A protein surface with an exposed strand edge poses a mixed chemical problem: a binder must pair with its backbone, cover the hydrophobic side chains beside it, and accommodate the charges around the rim. The target here, a ParB/Sulfiredoxin domain-containing protein from Bacillota, presented such a site to a 71-residue minibinder.

Target sequence: MIYGSTKCAIEYAQRGAIDEWIQLFLRNEGVNVALADGLLEKKRYYIGPVVTDISEFGIEEGAPSYLTKENDIAWFFHVVDKMKIAYGDWDFPPLIVFYSAGKYEIADGRHRNEAFRQMNIKQVPVIFWTDTEEDFRYMIEHTSSMGMNLG

Starting binder: MRELAKVIKRKGFKVKKFRLRKSPKSKTVYGVLFLVNDNTALFVGIEIEAKSKEEAREKFREFIKEIEEAE

Computed backbone of the complex, before any changes:
């Protein structure tokens, strides 16, 4: 089964099942079961997929700071390089981004985000989630209109 | 939910479609809205607490009414 594409994420969103796509992707191609389990622990608000300018989110450049071993950092950039090579032929999945009180955190897609940054690609599909209605209202109010967001 | 309805109304969104889904292993029902204004479609997921689909549908219809009546 192929969940790891933006086309698939859009199809699920159009059926009213963006939360289901997130779970299927994270447990399969995304290989991020910890995040998948964590998202089910409480009420979440989801928005997307939407094409977003990721350069404005203040997301840290380079390898995540929690990677401290040299081999882990080298492997991170090795994977990033592979993604840059695949970019033109890859319907990559949306980034999954947490918004809270003015801050953005890439919960899934750190390799893809770094690849995009290195290639100077700013407009990418993103799915946001928030934990509170207040943050959700902020996101709806301030998310820019990008055509039909999902085609 | 009233403040959320105001924001949705202020952005000019109308509800084109509403679907209910049961949350896994939860007493919640997941409502997803397909919001449309003149230039944009936006998918949003809203989880509401309800003991049944009937209760959830009633709560969600009231929310849609709040959007329509919001200032």
């Amino acid at each position: 089964m192929i969940y790891g594409s933006t086309k698939c994420a859009i199809e699920y969103a159009q059926r009213g099942a963006i939360d289901e796509w997130i779970q299927l992707f994270l447990r399969n191609e995304g290989v991020n079961v910890a995040l998948a389990d964590g998202l089910l622990e409480k009420k979440r608000y989801y928005i997307g997929p939407v094409v977003t300018d990721i350069s404005e989110f203040g997301i840290e450049e380079g390898a995540p700071s929690y990677l401290t071993k040299e081999n882990d950092i080298a492997w991170f950039f090795h994977v990033v390089d592979k993604m840059k090579i695949a970019y033109g032929d890859w319907d990559f999945p949306p980034l999954i981004v947490f918004y809270s009180a003015g801050k953005y955190e890439i919960a899934d897609g750190r390799h893809r985000n770094e690849a995009f940054r290195q290639m100077n690609i700013k407009q990418v599909p993103v799915i946001f989630w928030t934990d509170t209605e207040e943050d959700f209202r902020y996101m709806i109010e301030h998310t820019s209109s990008m055509g039909m967001n999902l085609g | 939910m009233r403040e959320l309805a105001k924001v949705i109304k202020r952005k000019g969104f109308k509800v084109k479609k509403f679907r209910l889904r049961k949350s896994p292993k939860s007493k919640t029902v997941y409502g997803v809205l397909f919001l449309v204004n003149d230039n944009t479609a936006l998918f949003v997921g809203i989880e509401i607490e309800a003991k049944s689909k009937e209760e959830a549908r009633e709560k969600f219809r009231e929310f849609i009414k709040e959007i329509e009546e919001a200032e």

All structures and outcomes were computed, so statements about binding describe predicted interfaces that no experiment has tested.

The binder's third strand paired with the target through backbone hydrogen bonds, from Phe43 to target Gly48 and from Gly45 to target Tyr46. Its first helix laid Leu4 and Val7 against the target helix bearing Phe136, Arg137 and Ile140. Each step made two swaps in the reference, the best design so far, and these were carried forward only if the variant ranked better.

Step 1 put threonine in place of Lys11 and alanine in place of Glu47, and predicted affinity hardly moved. Thr11 traded a hydrogen bond to the backbone of target Glu141 for contact with target Ser144, while Ala47 stayed against target Lys43 and paired its backbone with target Arg44. New contacts may have offset those lost, and the reference stood.

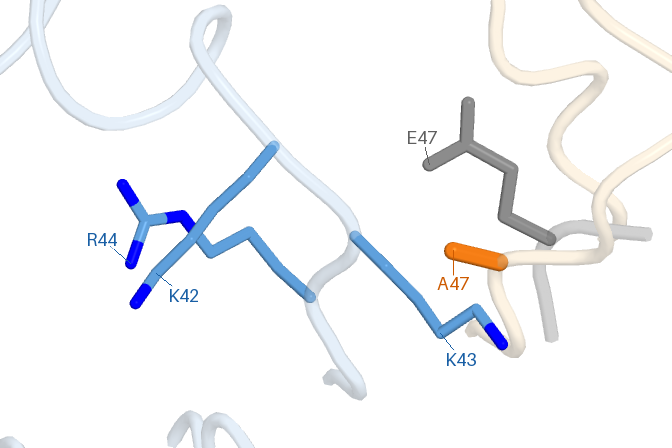
Alanine (new, orange) in place of Glu47 (old, gray), beside target Lys42, Lys43 and Arg44 (blue). Here and below, any dashes link polar atoms that lie close in one sampled model; the text goes by what most predictions agree on, which may be fewer bonds.

In step 2, phenylalanine in place of Leu4 and tryptophan in place of Tyr30 brought a large predicted loss. Leu4 had nestled among target Glu133, Phe136 and Arg137, and Tyr30 against target Asp19 and Tyr46. Either larger side chain may have crowded its site, but the variant could not be placed reliably.

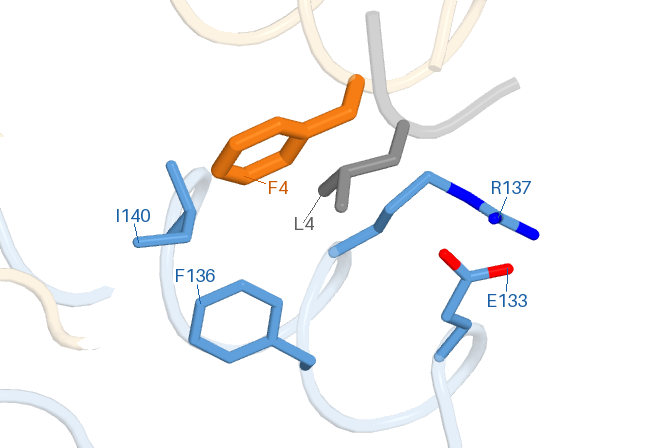
Phenylalanine in place of Leu4, with target Glu133, Phe136, Arg137 and Ile140.

Step 3, with tyrosine in place of Glu3 and glutamine in place of Leu42, ranked worse. Glu3 had rested on target Arg137, and Leu42 on target Ile47. The new arrangement was uncertain, though removing an acid beside arginine and making a hydrophobic contact polar were both plausible costs.

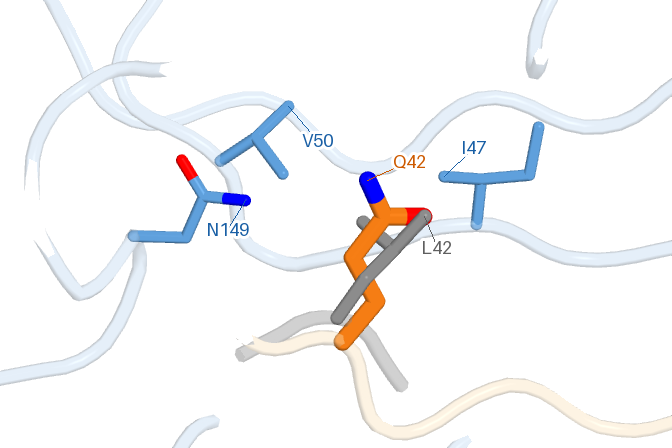
Glutamine in place of Leu42, overlaid on the earlier pose, with target Ile47, Val50 and Asn149.

Lysine in place of Arg10 and methionine in place of Phe43, in step 4, were computed to be unfavorable. Arg10 had formed a salt bridge with target Glu141, and the Phe43 ring had covered target Ala13, Gln14 and Leu150. The swaps conserved charge and hydrophobicity, so shape may have mattered, but no dependable structure emerged.

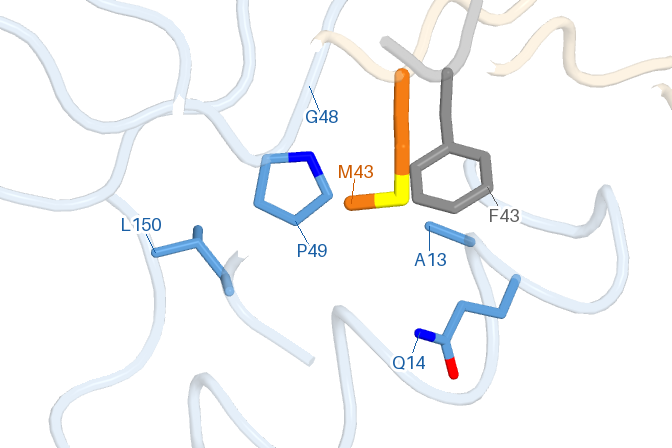
Methionine in place of Phe43, with target Ala13, Gln14, Gly48 and Leu150.

Step 5 put threonine in place of Phe43 and serine in place of Glu47, and predicted affinity rose. Thr43 kept the backbone pairing with target Gly48 and added a hydrogen bond to the backbone of target Ala13, while Ser47 bonded to that of target Arg44. The binder shifted, bringing Phe34 onto target Gly16 and Ile18 and breaking the salt bridge from Arg21 to target Asp19. Short hydroxyl side chains may have suited the exposed backbone, though neither swap could be credited alone. Both entered the reference.

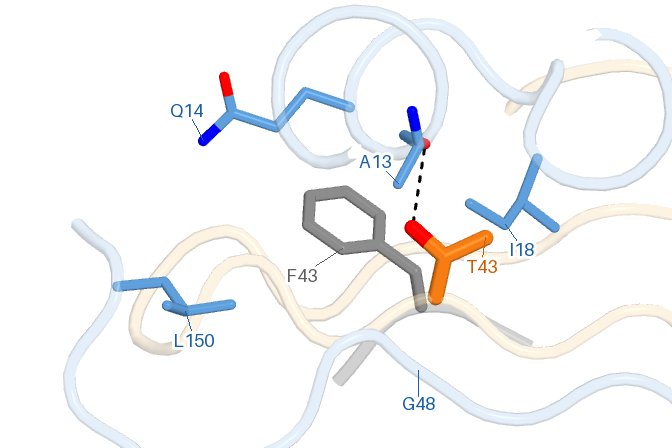
Threonine in place of Phe43, with target Ala13, Gln14, Ile18 and Gly48.

With methionine in place of Pro24 and glutamine in place of Ala41, step 6 ranked about level and was not kept. Pro24 had leaned on target Leu40, which Met24 only grazed. Ala41 had no steady partner, and Gln41 merely brushed target Asn149. Such peripheral contacts probably counted for little.

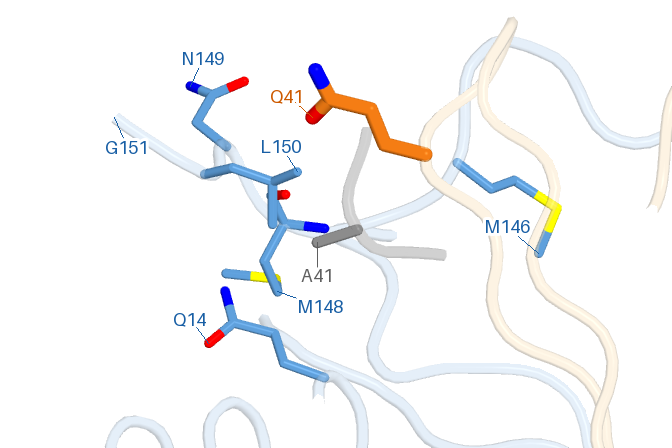
Glutamine in place of Ala41, with target Met148, Asn149 and Leu150.

Step 7 introduced lysine in place of Leu4 and threonine in place of Asn39, which were predicted to destabilize the complex greatly. No clear binding mode remained. Since Asn39 had lacked a steady contact, the likelier cause was a positive charge at position 4, against target Phe136 and near the like charge of target Arg137.

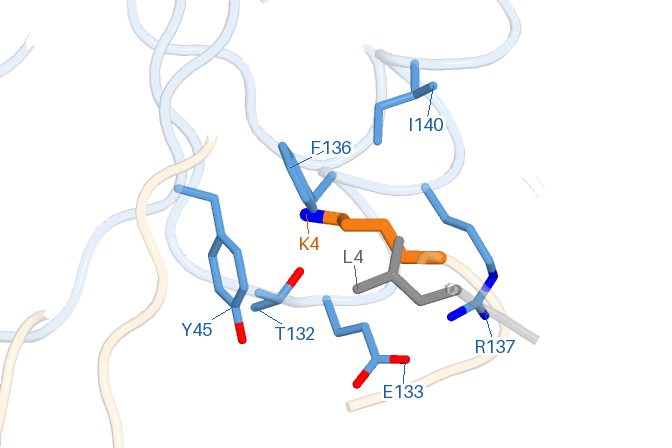
Lysine in place of Leu4, overlaid on the earlier pose, with target Glu133, Phe136 and Arg137.

Phenylalanine in place of Val7 and glutamate in place of Ile8 made step 8 rank far worse. Val7 had fitted among target Arg137, Ile140 and Glu141, with Ile8 just reaching target Ile140. A bulky ring or an acid could have disrupted this helix packing, although the resulting geometry was unresolved.

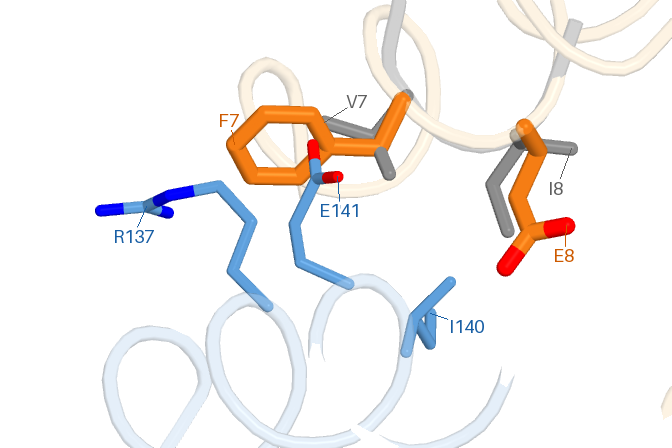
Phenylalanine in place of Val7 and glutamate in place of Ile8, overlaid on the earlier pose, with target Arg137, Ile140 and Glu141.

Step 9 put asparagine in place of Arg10 and tyrosine in place of Thr40, for a predicted loss. The short, neutral Asn10 gave up the salt bridge to target Glu141, and binder Phe34 left target Gly16 and Ile18. Tyr40 settled on target Gly147, whereas threonine had only skimmed target Met148, but this and other new contacts apparently did not compensate.

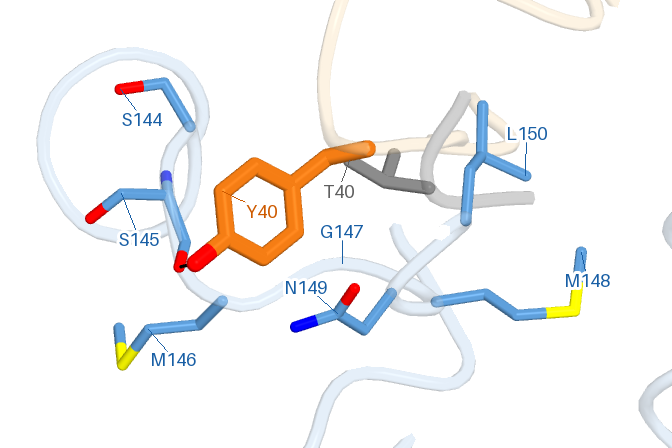
Tyrosine in place of Thr40, with target Met146, Gly147 and Met148.

In step 10, glycine in place of Phe13 and arginine in place of Lys16 were computed to be strongly unfavorable. Phe13 had made only glancing contact with target Ile140, and Lys16 had lain against target Arg15. These contacts explained little, and the variant's position was doubtful. Glycine may have loosened the binder's own fold.

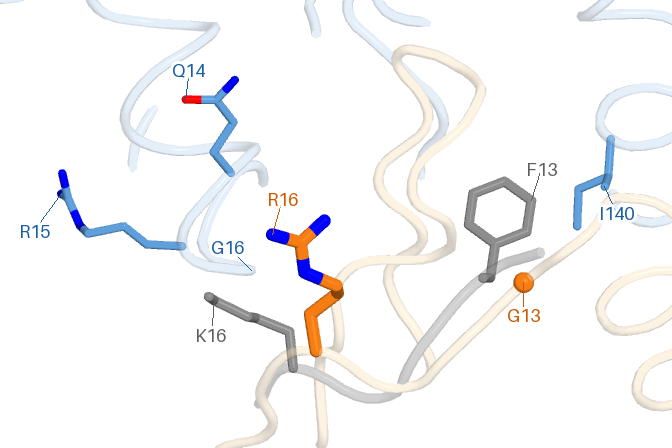
Arginine in place of Lys16 and glycine in place of Phe13, with target Arg15 and Ile140.

When step 11 put methionine in place of Arg19 and glutamine in place of Ser47, predicted affinity fell. Arg19 had touched target Ala17 and Glu20, and Ser47 had bonded to the backbone of target Arg44. Losing a positive charge beside an acid was one possible cause, though there was no trustworthy pose to check.

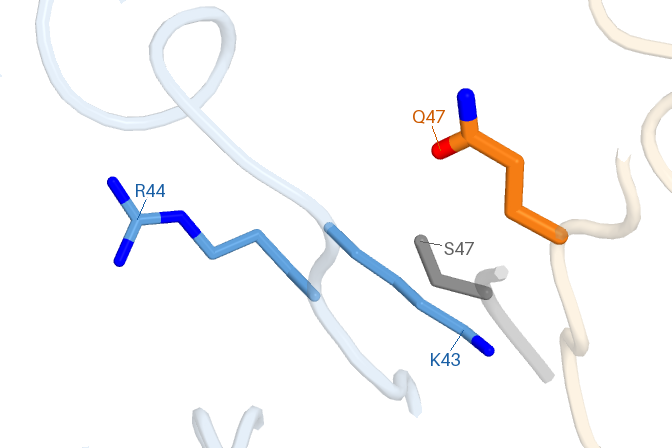
Glutamine in place of Ser47, with target Lys43 and Arg44.

Step 12 combined methionine in place of Leu4 with asparagine in place of Thr43, and ranked far worse. The binder found no definite position. Methionine may have fitted less snugly than branched leucine against target Phe136, or asparagine may have failed to reproduce threonine's fit at target Ala13.

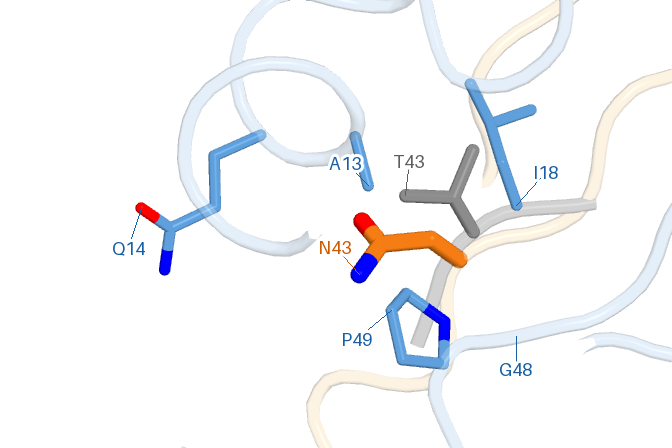
Asparagine in place of Thr43, with target Ala13, Gln14 and Gly48.

Glutamate in place of Lys17 and tyrosine in place of Arg19 gave a large predicted loss in step 13. Lys17 had contacted target Gly16, and Arg19 target Ala17 and Glu20. The new contacts could not be established, but making this strand more negative plausibly worked against the target's acidic Asp19 and Glu20.

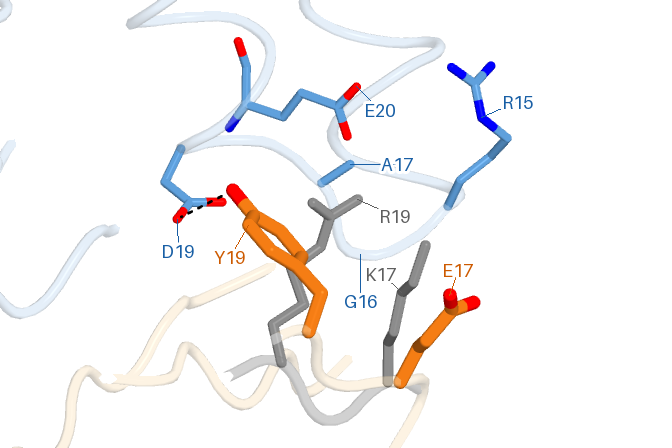
Tyrosine in place of Arg19 and glutamate in place of Lys17, with target Gly16, Asp19 and Glu20.

Step 14, with phenylalanine in place of Leu42 and aspartate in place of Ile46, was predicted to destabilize the complex. In this reference Leu42 touched target Thr143, and Ile46 lay on target Tyr45 and Phe136. Burying a carboxylate against those rings would probably be costly, although the ill-defined pose left either swap suspect.

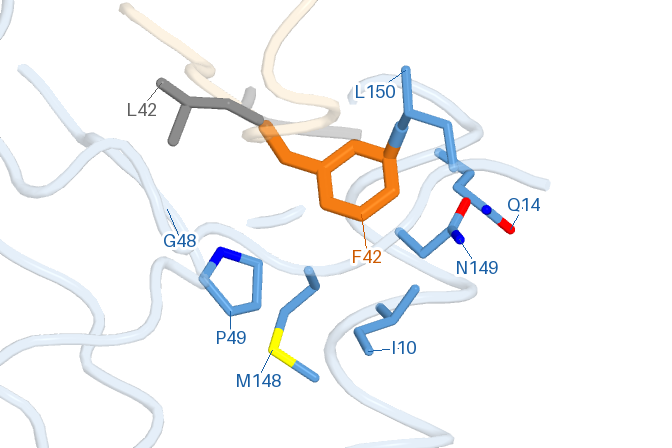
Phenylalanine in place of Leu42, with target Gly48, Pro49 and Met148.

Step 15 put lysine in place of Pro24 and phenylalanine in place of Thr43, and predicted affinity fell steeply. Pro24 had met target Leu40, and Thr43 had bonded to the backbone of target Ala13. Replacing proline had been tolerated in step 6, so suspicion fell on the restored ring, but without a reliable structure lysine could not be excluded.

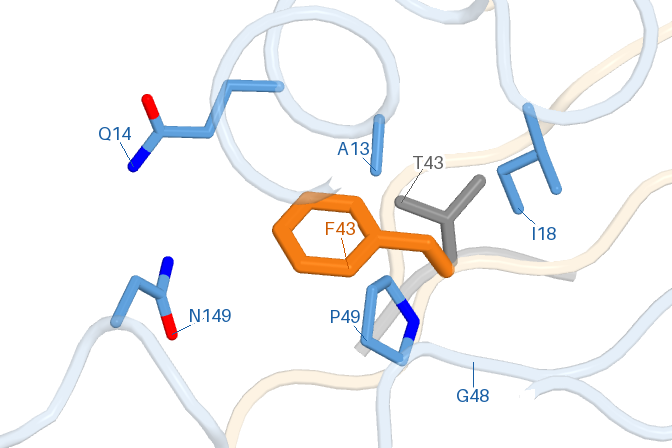
Phenylalanine in place of Thr43, with target Ala13, Gln14, Ile18 and Gly48.

In step 16, leucine in place of Lys11 and histidine in place of Phe34 were computed to be roughly neutral. Leu11 lost a hydrogen bond to target Ser144 and reached target Ile140. His34 left target Gly16, Ile18 and Asp19 to bond with the backbone of target Ala13 and Gln14. The binder shifted, seemingly exchanging contacts of similar worth, and the reference was retained.

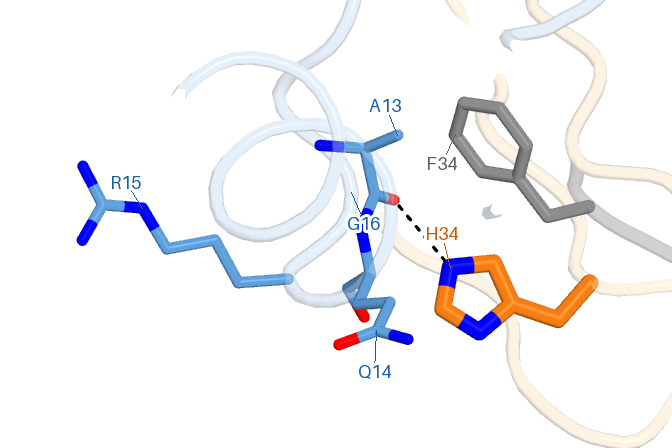
Histidine in place of Phe34, the old binder overlaid on the new pose, with target Ala13 and Gln14.

Asparagine in place of Lys16 and tryptophan in place of Val44, in step 17, ranked far worse. Lys16 had lain along target Arg15, while Val44 was tucked against target Ile47 and Phe136. The variant's placement was unclear, but an indole at position 44 could well have pried the paired strands apart.

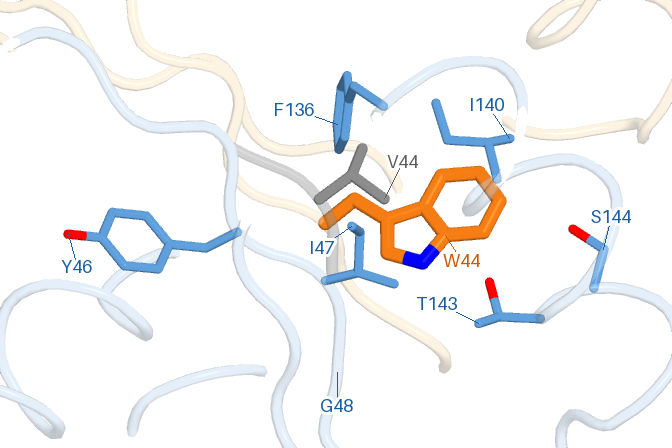
Tryptophan in place of Val44, with target Ile47, Phe136 and Ile140.

Step 18 put phenylalanine in place of Tyr30 and valine in place of Ile46, for a large predicted gain. Phe30 gave up tyrosine's hydrogen bond to the backbone of target Glu41 and lay against target Glu41, Lys42 and Lys43. Val46 kept isoleucine's partners, target Tyr45 and Phe136. Binder Arg21 gained a bond to the backbone of target Leu40, and binder Val32 reached target Tyr46. Trimming one or both side chains may have allowed closer seating, and the pair joined the reference.

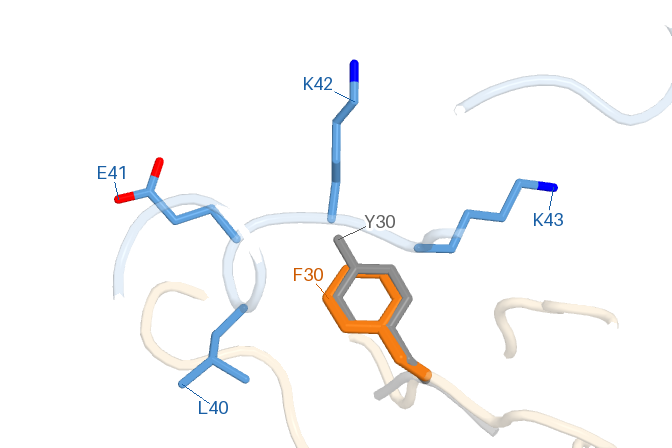
Phenylalanine in place of Tyr30, with target Leu40, Glu41, Lys42 and Lys43.

In step 19, asparagine in place of Lys17 and glutamate in place of Ser47 were predicted to stabilize the complex. Asn17 kept lysine's hydrogen bond to the backbone of target Arg15 and added one to that of target Gly16. Glu47 lost serine's contact with target Tyr45 but gained backbone pairing with target Arg44. The added bonds perhaps outweighed its closeness to the like charge of target Asp19. Both swaps were kept.

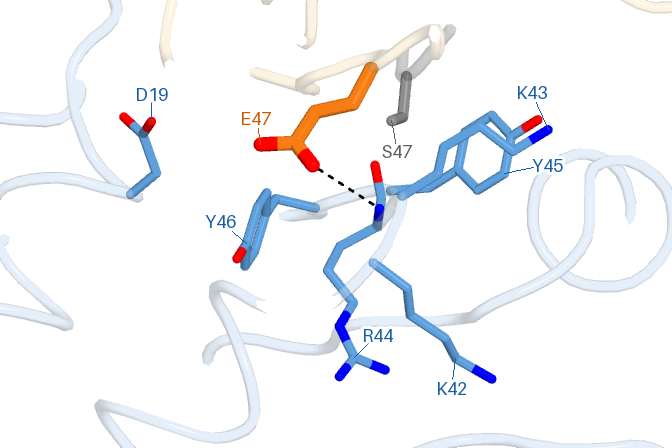
Glutamate in place of Ser47, with target Asp19, Lys43 and Arg44.

That variant was the best overall, ranking far better than the start with a confidently predicted interface. It carried Asn17, Phe30, Thr43 and Val46, position 47 having returned to glutamate.

Final binder: MRELAKVIKRKGFKVKNFRLRKSPKSKTVFGVLFLVNDNTALTVGVEIEAKSKEEAREKFREFIKEIEEAE

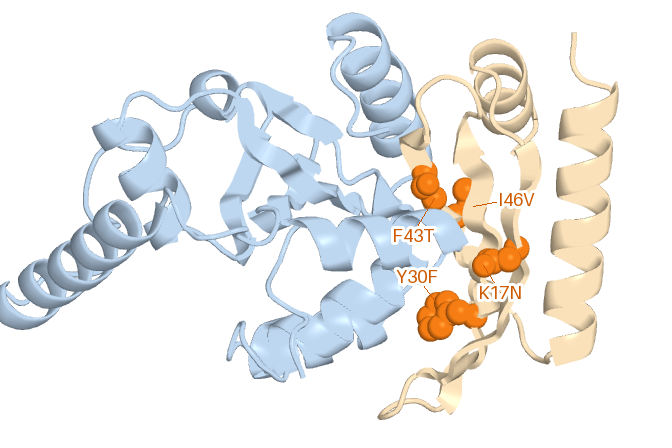
The final complex, with the target pale blue, the binder pale orange and side chains that differ from the start as orange spheres.

The predictions favored a binder whose third strand paired with target Gly48, Tyr46 and Arg44 through positions 43, 45 and 47. Threonine was preferred at 43, while 47 accepted alanine, serine or glutamate. Compact hydrophobic side chains, Leu4, Val7, Leu42, Val44 and Val46, covered the patch around target Ile47, Phe136 and Ile140. At the rim, the favored design had Phe30 against target Lys42 and Lys43, Asn17 bonding to exposed backbone, Arg10 meeting target Glu141, and Arg19 meeting target Asp19 and Glu20.

Because the swaps came in pairs, each single-position preference remained an inference. Taken together, the predictions argued against large rings or charges in the hydrophobic patch and against removing the arginines that faced the target's acids. They favored modest side chains that let the two backbones meet.